Biochemist: The target is a (2Fe-2S) ferredoxin domain-containing protein from Bacteria.
Target sequence: MATVNDDINLAQAAPVTTAPLQRHVFVCTGKSCQANNSQAVLETFWAQLAERGLLYGKRGQMDGTVIVTTCGSIGLCQCGPAVLVYPDGVWYYNVQPDDVAEIADSHLVNNQPVQRLLARHLPLPV
Starting binder, a 79-residue minibinder: SSALERALRRILRLVRAIRAQSDLEIARGIIRYTLRRIRRAFRNGDPDEKRILRRFRRIYRYLLRMLRRVEEQMEEEDN

Predicted starting complex, target first:
């Protein structure tokens, strides 16, 4: 009888582990961030990235290079909505739905973070 | 065609591919986003544009009702 670990085909069970992802966008949904309309920002990221073919579906049903999830509060909620972009290590603040297209085009397509929204940049060493 | 027609085709493909709650949440979120865009465009539209926007608003609201039925069916299958 095989062990539990020997029975798991990770790539088949979790296609995300072999997806050609370039970025993970976190939309912070802590309590104060939700009061600043973070749900609308999340929905706007979904729509705007799907339109550009960038959105990744968790089951592999969409083959974009950007996965978008929520996260809890990271301490930026007083200046929210907050958005984090990894692996770039870019933290955005005061992100409104109307800002999302610029983030998508300037940062996610052209690798140029949107400076006016930049709260912090913590890149990993190359 | 128009941006609303292109968005509709994309949403319909997403709706057809729904197999999990997370798929439904994304489709619903995109429809809500699109309805917010329609509401903003309505404020600045002339009468002919408003008539077109009302048609698309009805379609997208119908899709939200369809998604509620899909969600109910997923919950019944889980029971």
């Amino acid at each position: 009888m095989a062990t539990v670990n020997d029975d798991i085909n990770l790539a088949q069970a979790a296609p995300v582990t072999t997806a050609p992802l370039q970025r993970h966008v976190f939309v912070c949904t802590g309590k104060s961030c939700q009061a600043n309309n973070s749900q609308a920002v999340l929905e706007t990221f979904w729509a705007q990235l799907a339109e550009r073919g960038l959105l990744y579906g968790k089951r592999g049903q969409m083959d974009g290079t950007v996965i978008v999830t929520t996260c809890g509060s990271i301490g930026l909620c007083q200046c929210g909505p907050a958005v984090l972009v990894y692996p770039d290590g870019v933290w955005y603040y005061n992100v409104q739905p109307d800002d999302v297209a610029e983030i998508a085009d300037s940062h996610l397509v052209n690798n140029q973070p949107v400076q006016r929204l930049l709260a912090r940049h913590l890149p990993l060493p190359v | 065609s128009s941006a609303l027609e292109r968005a509709l085709r994309r949403i319909l493909r997403l709706v057809r591919a729904i197999r999990a709650q997370s798929d439904l949440e994304i489709a619903r979120g995109i429809i809500r986003y699109t309805l917010r865009r329609i509401r903003r465009a309505f404020r600045n539209g002339d009468p002919d544009e408003k008539r077109i926007l009302r048609r698309f608003r009805r379609i997208y609201r119908y899709l939200l009702r369809m998604l509620r039925r899909v969600e109910e069916q997923m919950e019944e299958e889980d029971n």
All structures and verdicts here are a prediction model's reading of the interface; nothing was measured in a lab. The first step is I26Q. I26 is on the binder's helix 2 and lies against the target's W46. What does the mutation do?

Structural biologist: It is predicted to be harmful, so the starting design remains the reference. Q26 still touches W46, reaches L55 and hydrogen-bonds to the backbone of Y56, but on helix 1 L14 loses M62 and R10 loses A50. A likely reason is that a polar side chain suits the greasy face of W46 less well than isoleucine does.

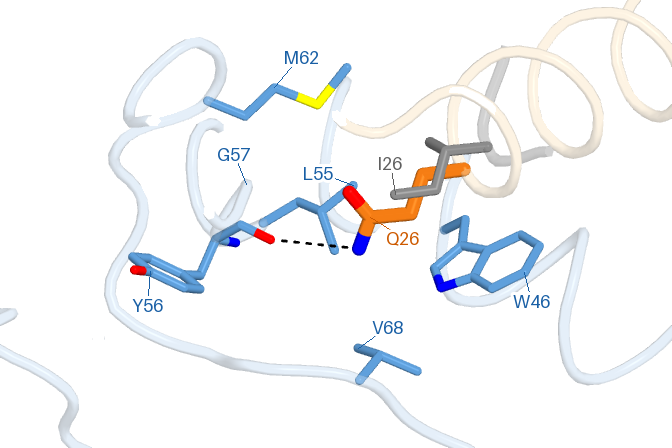
Close-up of I26Q, with the old side chain in gray, the new one in orange and target residues W46, L55, Y56, G57, M62 and V68 in blue. Throughout, dashed lines are the polar contacts of just the one model drawn; a bond that most other predictions lack is treated as absent in the text.

Biochemist: The next step joins two mutations, R10Y and I30F. R10, on helix 1, contacts the target's A50 and E51; I30, on helix 2, sits against W46 and A47.

Structural biologist: The pair is predicted to be strongly deleterious, and the reference stays. The model can no longer place the binder reliably, so there are no new contacts to read. R10Y does remove a positive charge near E51, which may contribute, but the two mutations can't be separated.

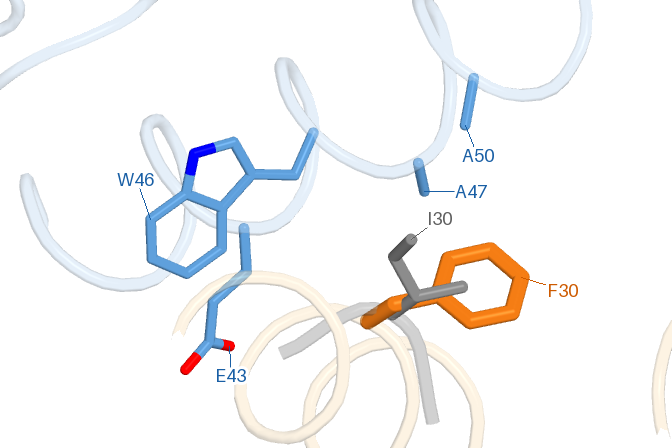
Close-up of I30F, the variant laid onto the earlier design's pose, with target residues E43, W46, A47 and A50.

Biochemist: Now S2N, near the start of helix 1, where S2 has no lasting contact with the target.

Structural biologist: This one is predicted to be neutral, and the reference is kept. N2 doesn't touch the target either, yet the whole pose shifts: R10 forms a salt bridge with E51, and L14 moves from M62 to A47. The contacts don't show why a change at position 2 would cause that.

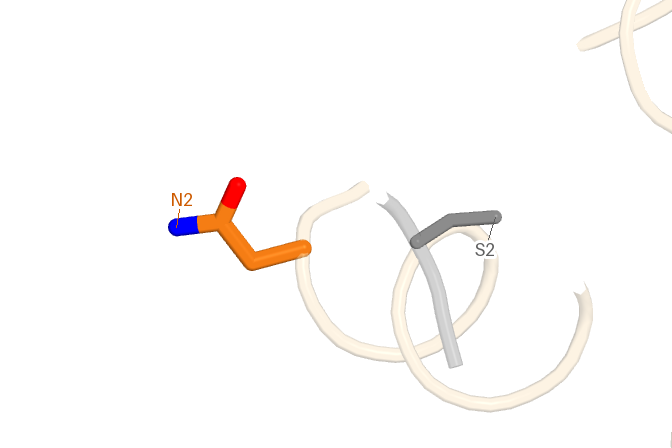
Close-up of S2N, the old binder laid onto the new pose, with no target residue close enough to be drawn.

Biochemist: Another pair: R10F and I26A. In the reference, R10 still contacts A50 and E51, and I26 still covers W46.

Structural biologist: Together they are predicted to be severely harmful, so neither is carried forward. The binder again has no dependable placement. The pair removes a charge near acidic E51 and shrinks the nonpolar group beside W46; either loss could matter, and this step can't say which.

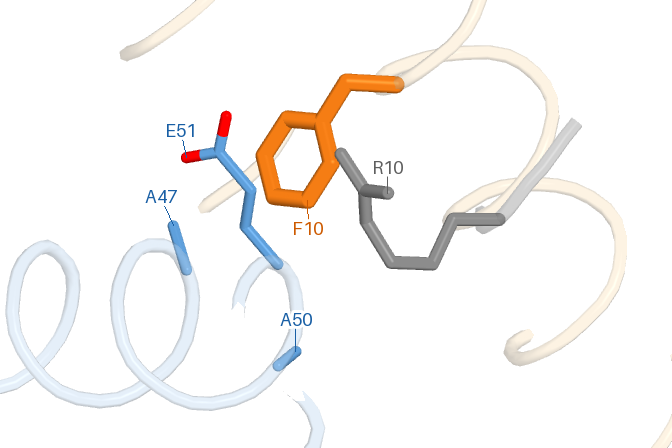
Close-up of R10F, the variant laid onto the earlier design's pose, with target residues A47, A50 and E51.

Biochemist: Q21M is in the loop between helices 1 and 2. Q21 makes no steady contact with the target.

Structural biologist: It is predicted to be helpful, and the design with M21 becomes the reference. M21 now rests against the target's M62. The pose shifts too: R10 pairs with E51, L14 moves from M62 to A47, and S22 hydrogen-bonds to Q61. S2N brought a similar shift in R10 and L14 without a gain, so the new contact between two nonpolar methionines is the likelier source of the benefit.

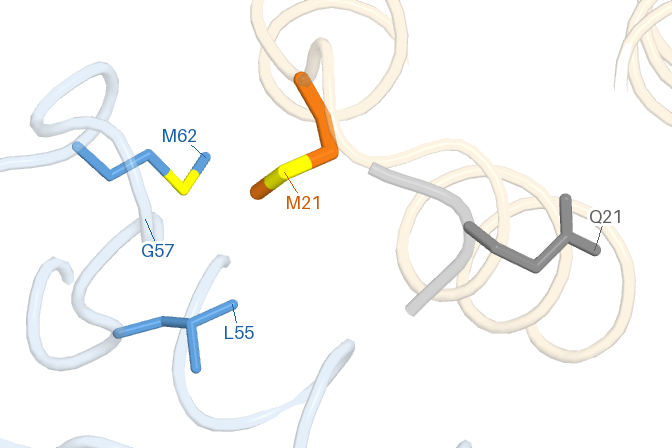
Close-up of Q21M, the old binder laid onto the new pose, with target residues L55, G57 and M62.

Biochemist: On helix 2, Y33 touches T44 and A47 and hydrogen-bonds to Q48. What happens with Y33T?

Structural biologist: The mutation is predicted to be deleterious, and Y33 stays in the reference. T33 keeps A47 and hydrogen-bonds to the backbone of E43, but it gives up T44 and Q48, and nearby R36 loses its salt bridge with E43. Threonine is probably too small to cover what the tyrosine covers.

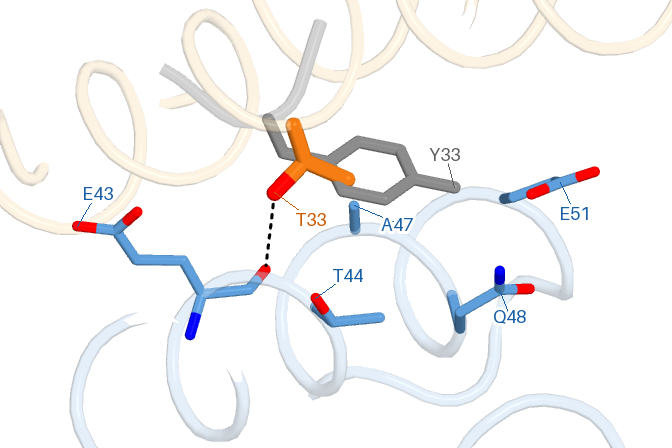
Close-up of Y33T, with target residues E43, T44, A47, Q48 and E51.

Biochemist: Next come I26F and G29Y together, both on helix 2. I26 lies on W46, while G29 only grazes E43 and W46.

Structural biologist: The double change is predicted to be highly deleterious; the reference is unchanged. No reliable pose remains. Two large aromatic rings replace smaller residues beside W46, so crowding is a reasonable guess, though the blame can't be divided between them.

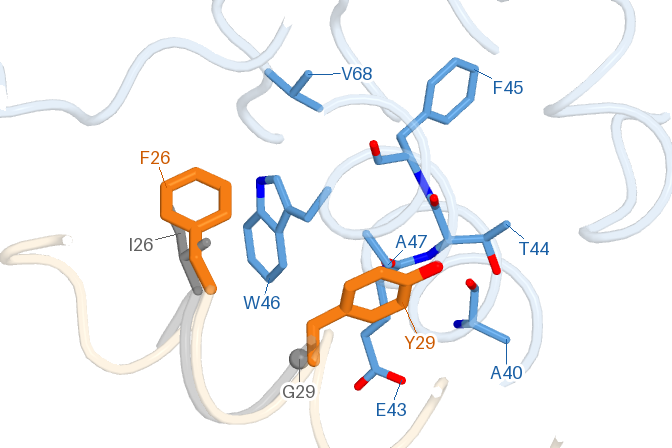
Close-up of I26F and G29Y, the variant laid onto the earlier design's pose, with target residues A40, E43, T44, F45, W46, A47 and V68.

Biochemist: E25D keeps the negative charge but shortens the side chain. E25, at the start of helix 2, leans on W46.

Structural biologist: It is predicted to be harmless, no better and no worse, so E25 stays. D25 has only a slight contact with W46, and D23 now touches K58 without the salt bridge it had. Keeping the acidic charge may help explain the tolerance.

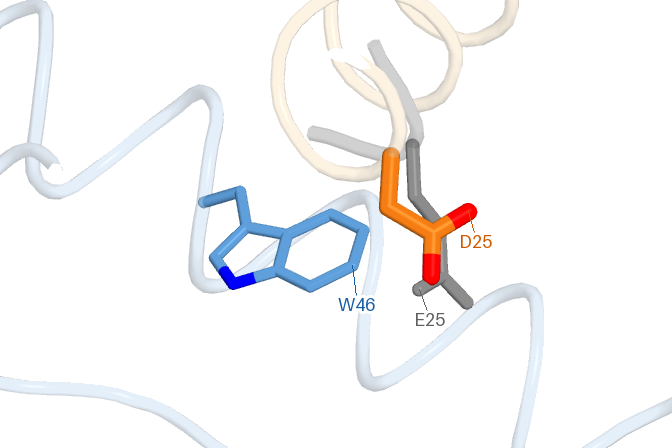
Close-up of E25D, with target residue W46.

Biochemist: That brings up D23 itself, in the loop before helix 2. It forms a salt bridge with K58 in the reference, and the step is D23Y.

Structural biologist: The prediction is strongly harmful, and D23 is retained. The binder loses its dependable placement. Swapping an acid for a bulky neutral ring removes the partner for a positive lysine, which probably counts for much of the damage.

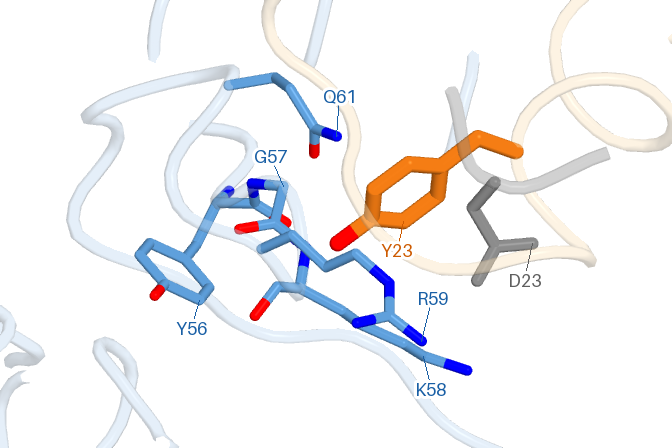
Close-up of D23Y, the variant laid onto the earlier design's pose, with target residues Y56, G57, K58, R59 and Q61.

Biochemist: R36Y is further along helix 2, where R36 forms a salt bridge with E43.

Structural biologist: That change is predicted to be neutral, and the reference keeps R36. Y36 has no steady contact with the target, but the binder's R28 now pairs with E43. The likely lesson is that another arginine can supply the positive charge.

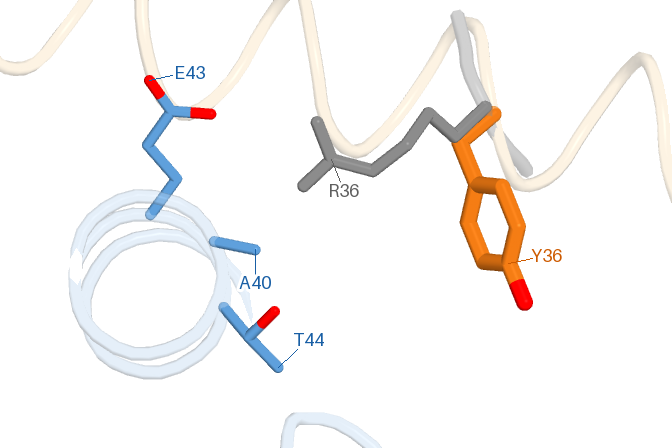
Close-up of R36Y, with target residues A40, E43 and T44.

Biochemist: Two mutations again: R13Y on helix 1, where R13 only brushes E51, and I26W on helix 2, where I26 covers W46.

Structural biologist: As a pair they are predicted to be harmless, which isn't enough to replace the reference. Contacts are exchanged widely. Y13 reaches A50, L55 and M62 and hydrogen-bonds to the backbone of Y56, while W26 covers W46, Y56, K58 and I67. But the pose shifts, M21 leaves M62, and S22 loses Q61. The gains and losses may roughly cancel.

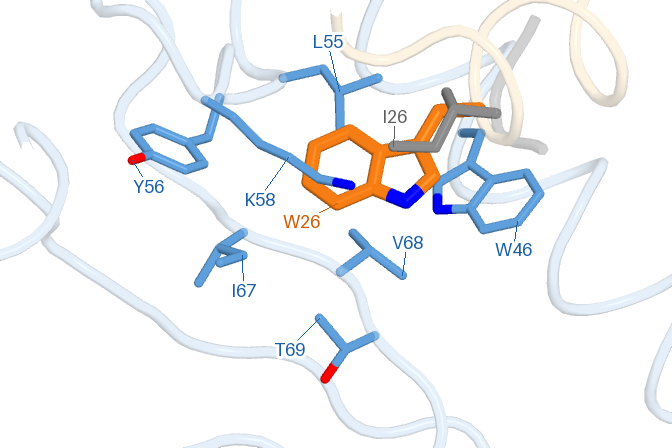
Close-up of I26W, with target residues W46, L55, Y56, K58, I67, V68 and T69.

Biochemist: R10S and A20R come together, both on helix 1. R10 has its salt bridge with E51, and A20 sits at the edge of Q61.

Structural biologist: The pair is predicted to be beneficial, and both mutations enter the reference. S10 hydrogen-bonds to E51, R20 hydrogen-bonds to the backbone of Q61, and R13 now lies against E51. Position 10 gives up a charge but keeps a polar link to the acid, while position 20 gains a contact. Which mutation brings the benefit is unknown, since neither was tried alone.

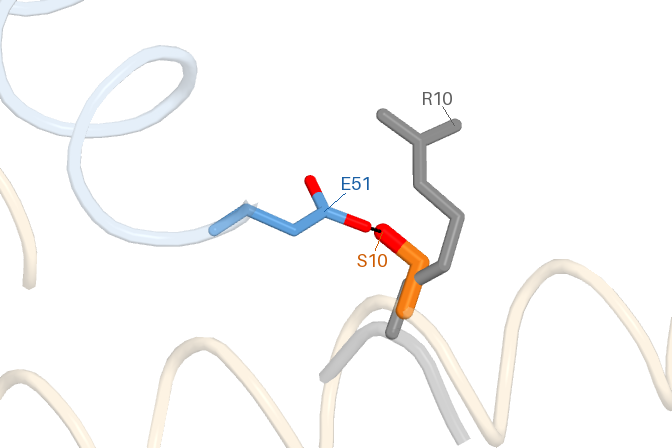
Close-up of R10S, with target residue E51.

Biochemist: S22G is in the loop, where S22 hydrogen-bonds to Q61.

Structural biologist: It is predicted to be neutral, so the reference keeps S22. Glycine has no side chain to make that bond and only skims Q61. The hydrogen bond therefore seems to add little by itself.

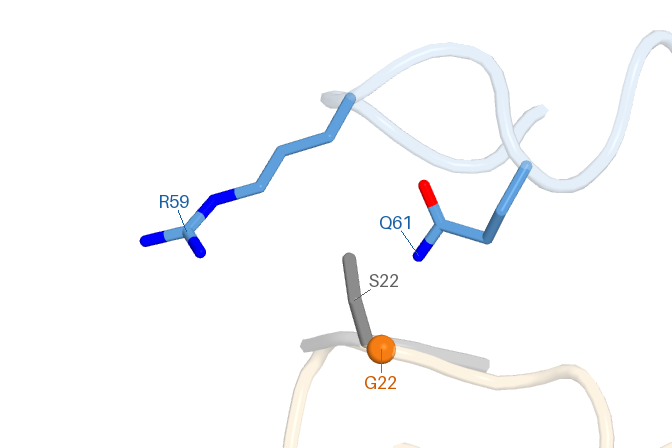
Close-up of S22G, with target residues R59 and Q61.

Biochemist: E72R and Q73M are both on helix 3, and neither original residue touches the target.

Structural biologist: No real change: the pair is predicted to be harmless, and the reference stands. R72 and M73 don't reach the target either, which fits the result.

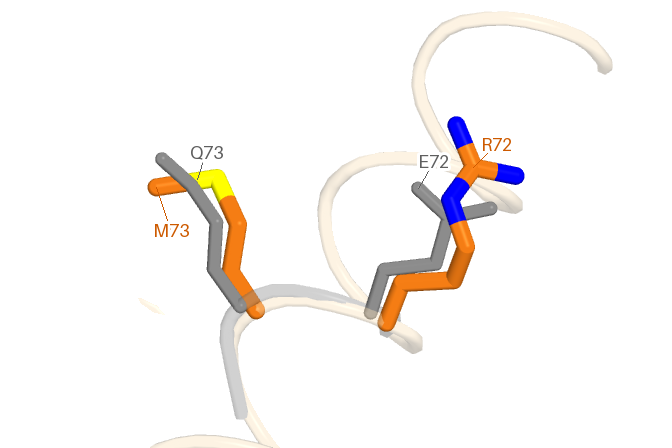
Close-up of E72R and Q73M, with no target residue close enough to be drawn.

Biochemist: L4A on helix 1 and F42L on helix 2 are also away from the target. What does that pair do?

Structural biologist: It is predicted to be very harmful, and both original residues stay. The binder can't be placed reliably. Lost target contacts don't explain this; these larger nonpolar side chains may instead support the binder's own fold, but that is an inference.

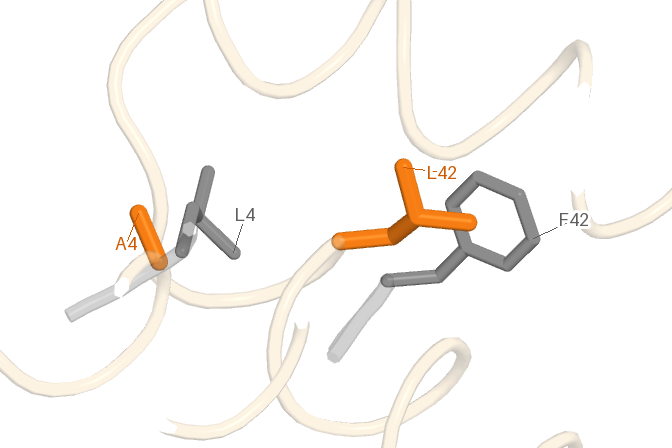
Close-up of L4A and F42L, the variant laid onto the earlier design's pose, with no target residue close enough to be drawn.

Biochemist: I26T comes with R32V, both on helix 2. I26 covers W46, and R32 both touches E43 and forms a salt bridge with it.

Structural biologist: The combination is predicted to be deleterious, so the reference is unchanged. T26 still meets W46 and V32 still meets E43, but valine can't form the salt bridge. S22 also loses Q61, though S22G suggests that costs little. The missing charge and the more polar residue at W46 are both plausible causes, not separable here.

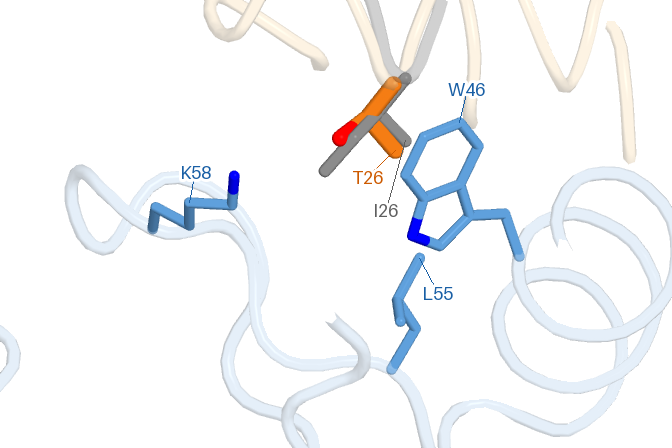
Close-up of I26T, with target residues W46, L55 and K58.

Biochemist: And G45A, in the loop after helix 2, where G45 has no steady contact with the target?

Structural biologist: It is predicted to be strongly deleterious, and G45 is kept. The pose is no longer dependable. Target contacts give no reason; perhaps the loop needs glycine's flexibility.

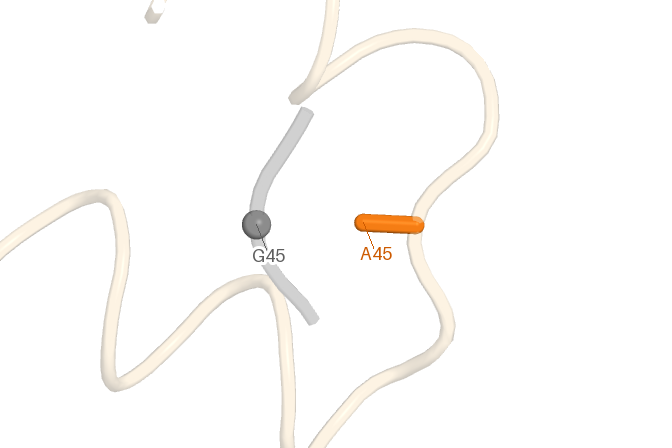
Close-up of G45A, the variant laid onto the earlier design's pose, with no target residue close enough to be drawn.

Biochemist: So which design is the overall best?

Structural biologist: The one carrying Q21M, R10S and A20R, which is predicted to be better than the start.
Final binder: SSALERALRSILRLVRAIRRMSDLEIARGIIRYTLRRIRRAFRNGDPDEKRILRRFRRIYRYLLRMLRRVEEQMEEEDN

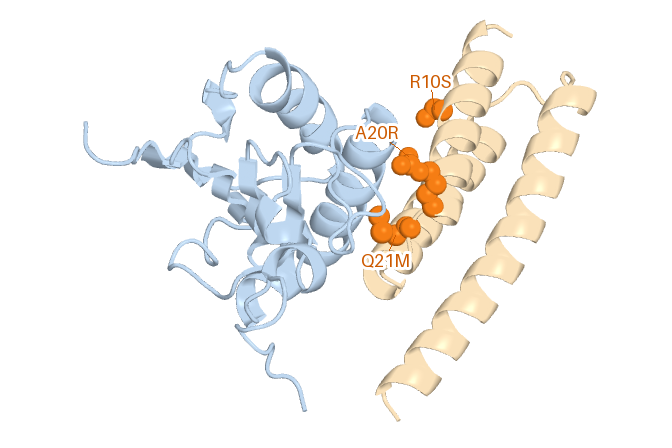
The whole final complex, with the target in pale blue, the binder in pale orange and the side chains that differ from the start as orange spheres.

Biochemist: What does this target want from a binder?

Structural biologist: The predictions favor nonpolar cover over W46 and A47, from I26 and I30 on helix 2. At position 26, glutamine alone is harmful; tryptophan is tolerated alongside R13Y, so size isn't strictly barred. Y33 should stay large and able to hydrogen-bond, for T44, A47 and Q48.

The target's acids, E43 and E51, call for positive or polar partners. R32 and R36 serve E43, and R36 looks replaceable. R13 and S10 serve E51. Aromatic residues at position 10 appear only in pairs that fail badly, so they are a risk rather than a proven fault.

In the loop, a nonpolar M21 suits M62, and an acidic D23 suits K58. R20 adds a polar contact at Q61, while S22 seems dispensable.

What to avoid is a polar residue at 26, a small one at 33 or a bulky neutral one at 23. Outside the interface, leave G45 alone and don't change L4 and F42 together: having no contact with the target doesn't make a residue free to change.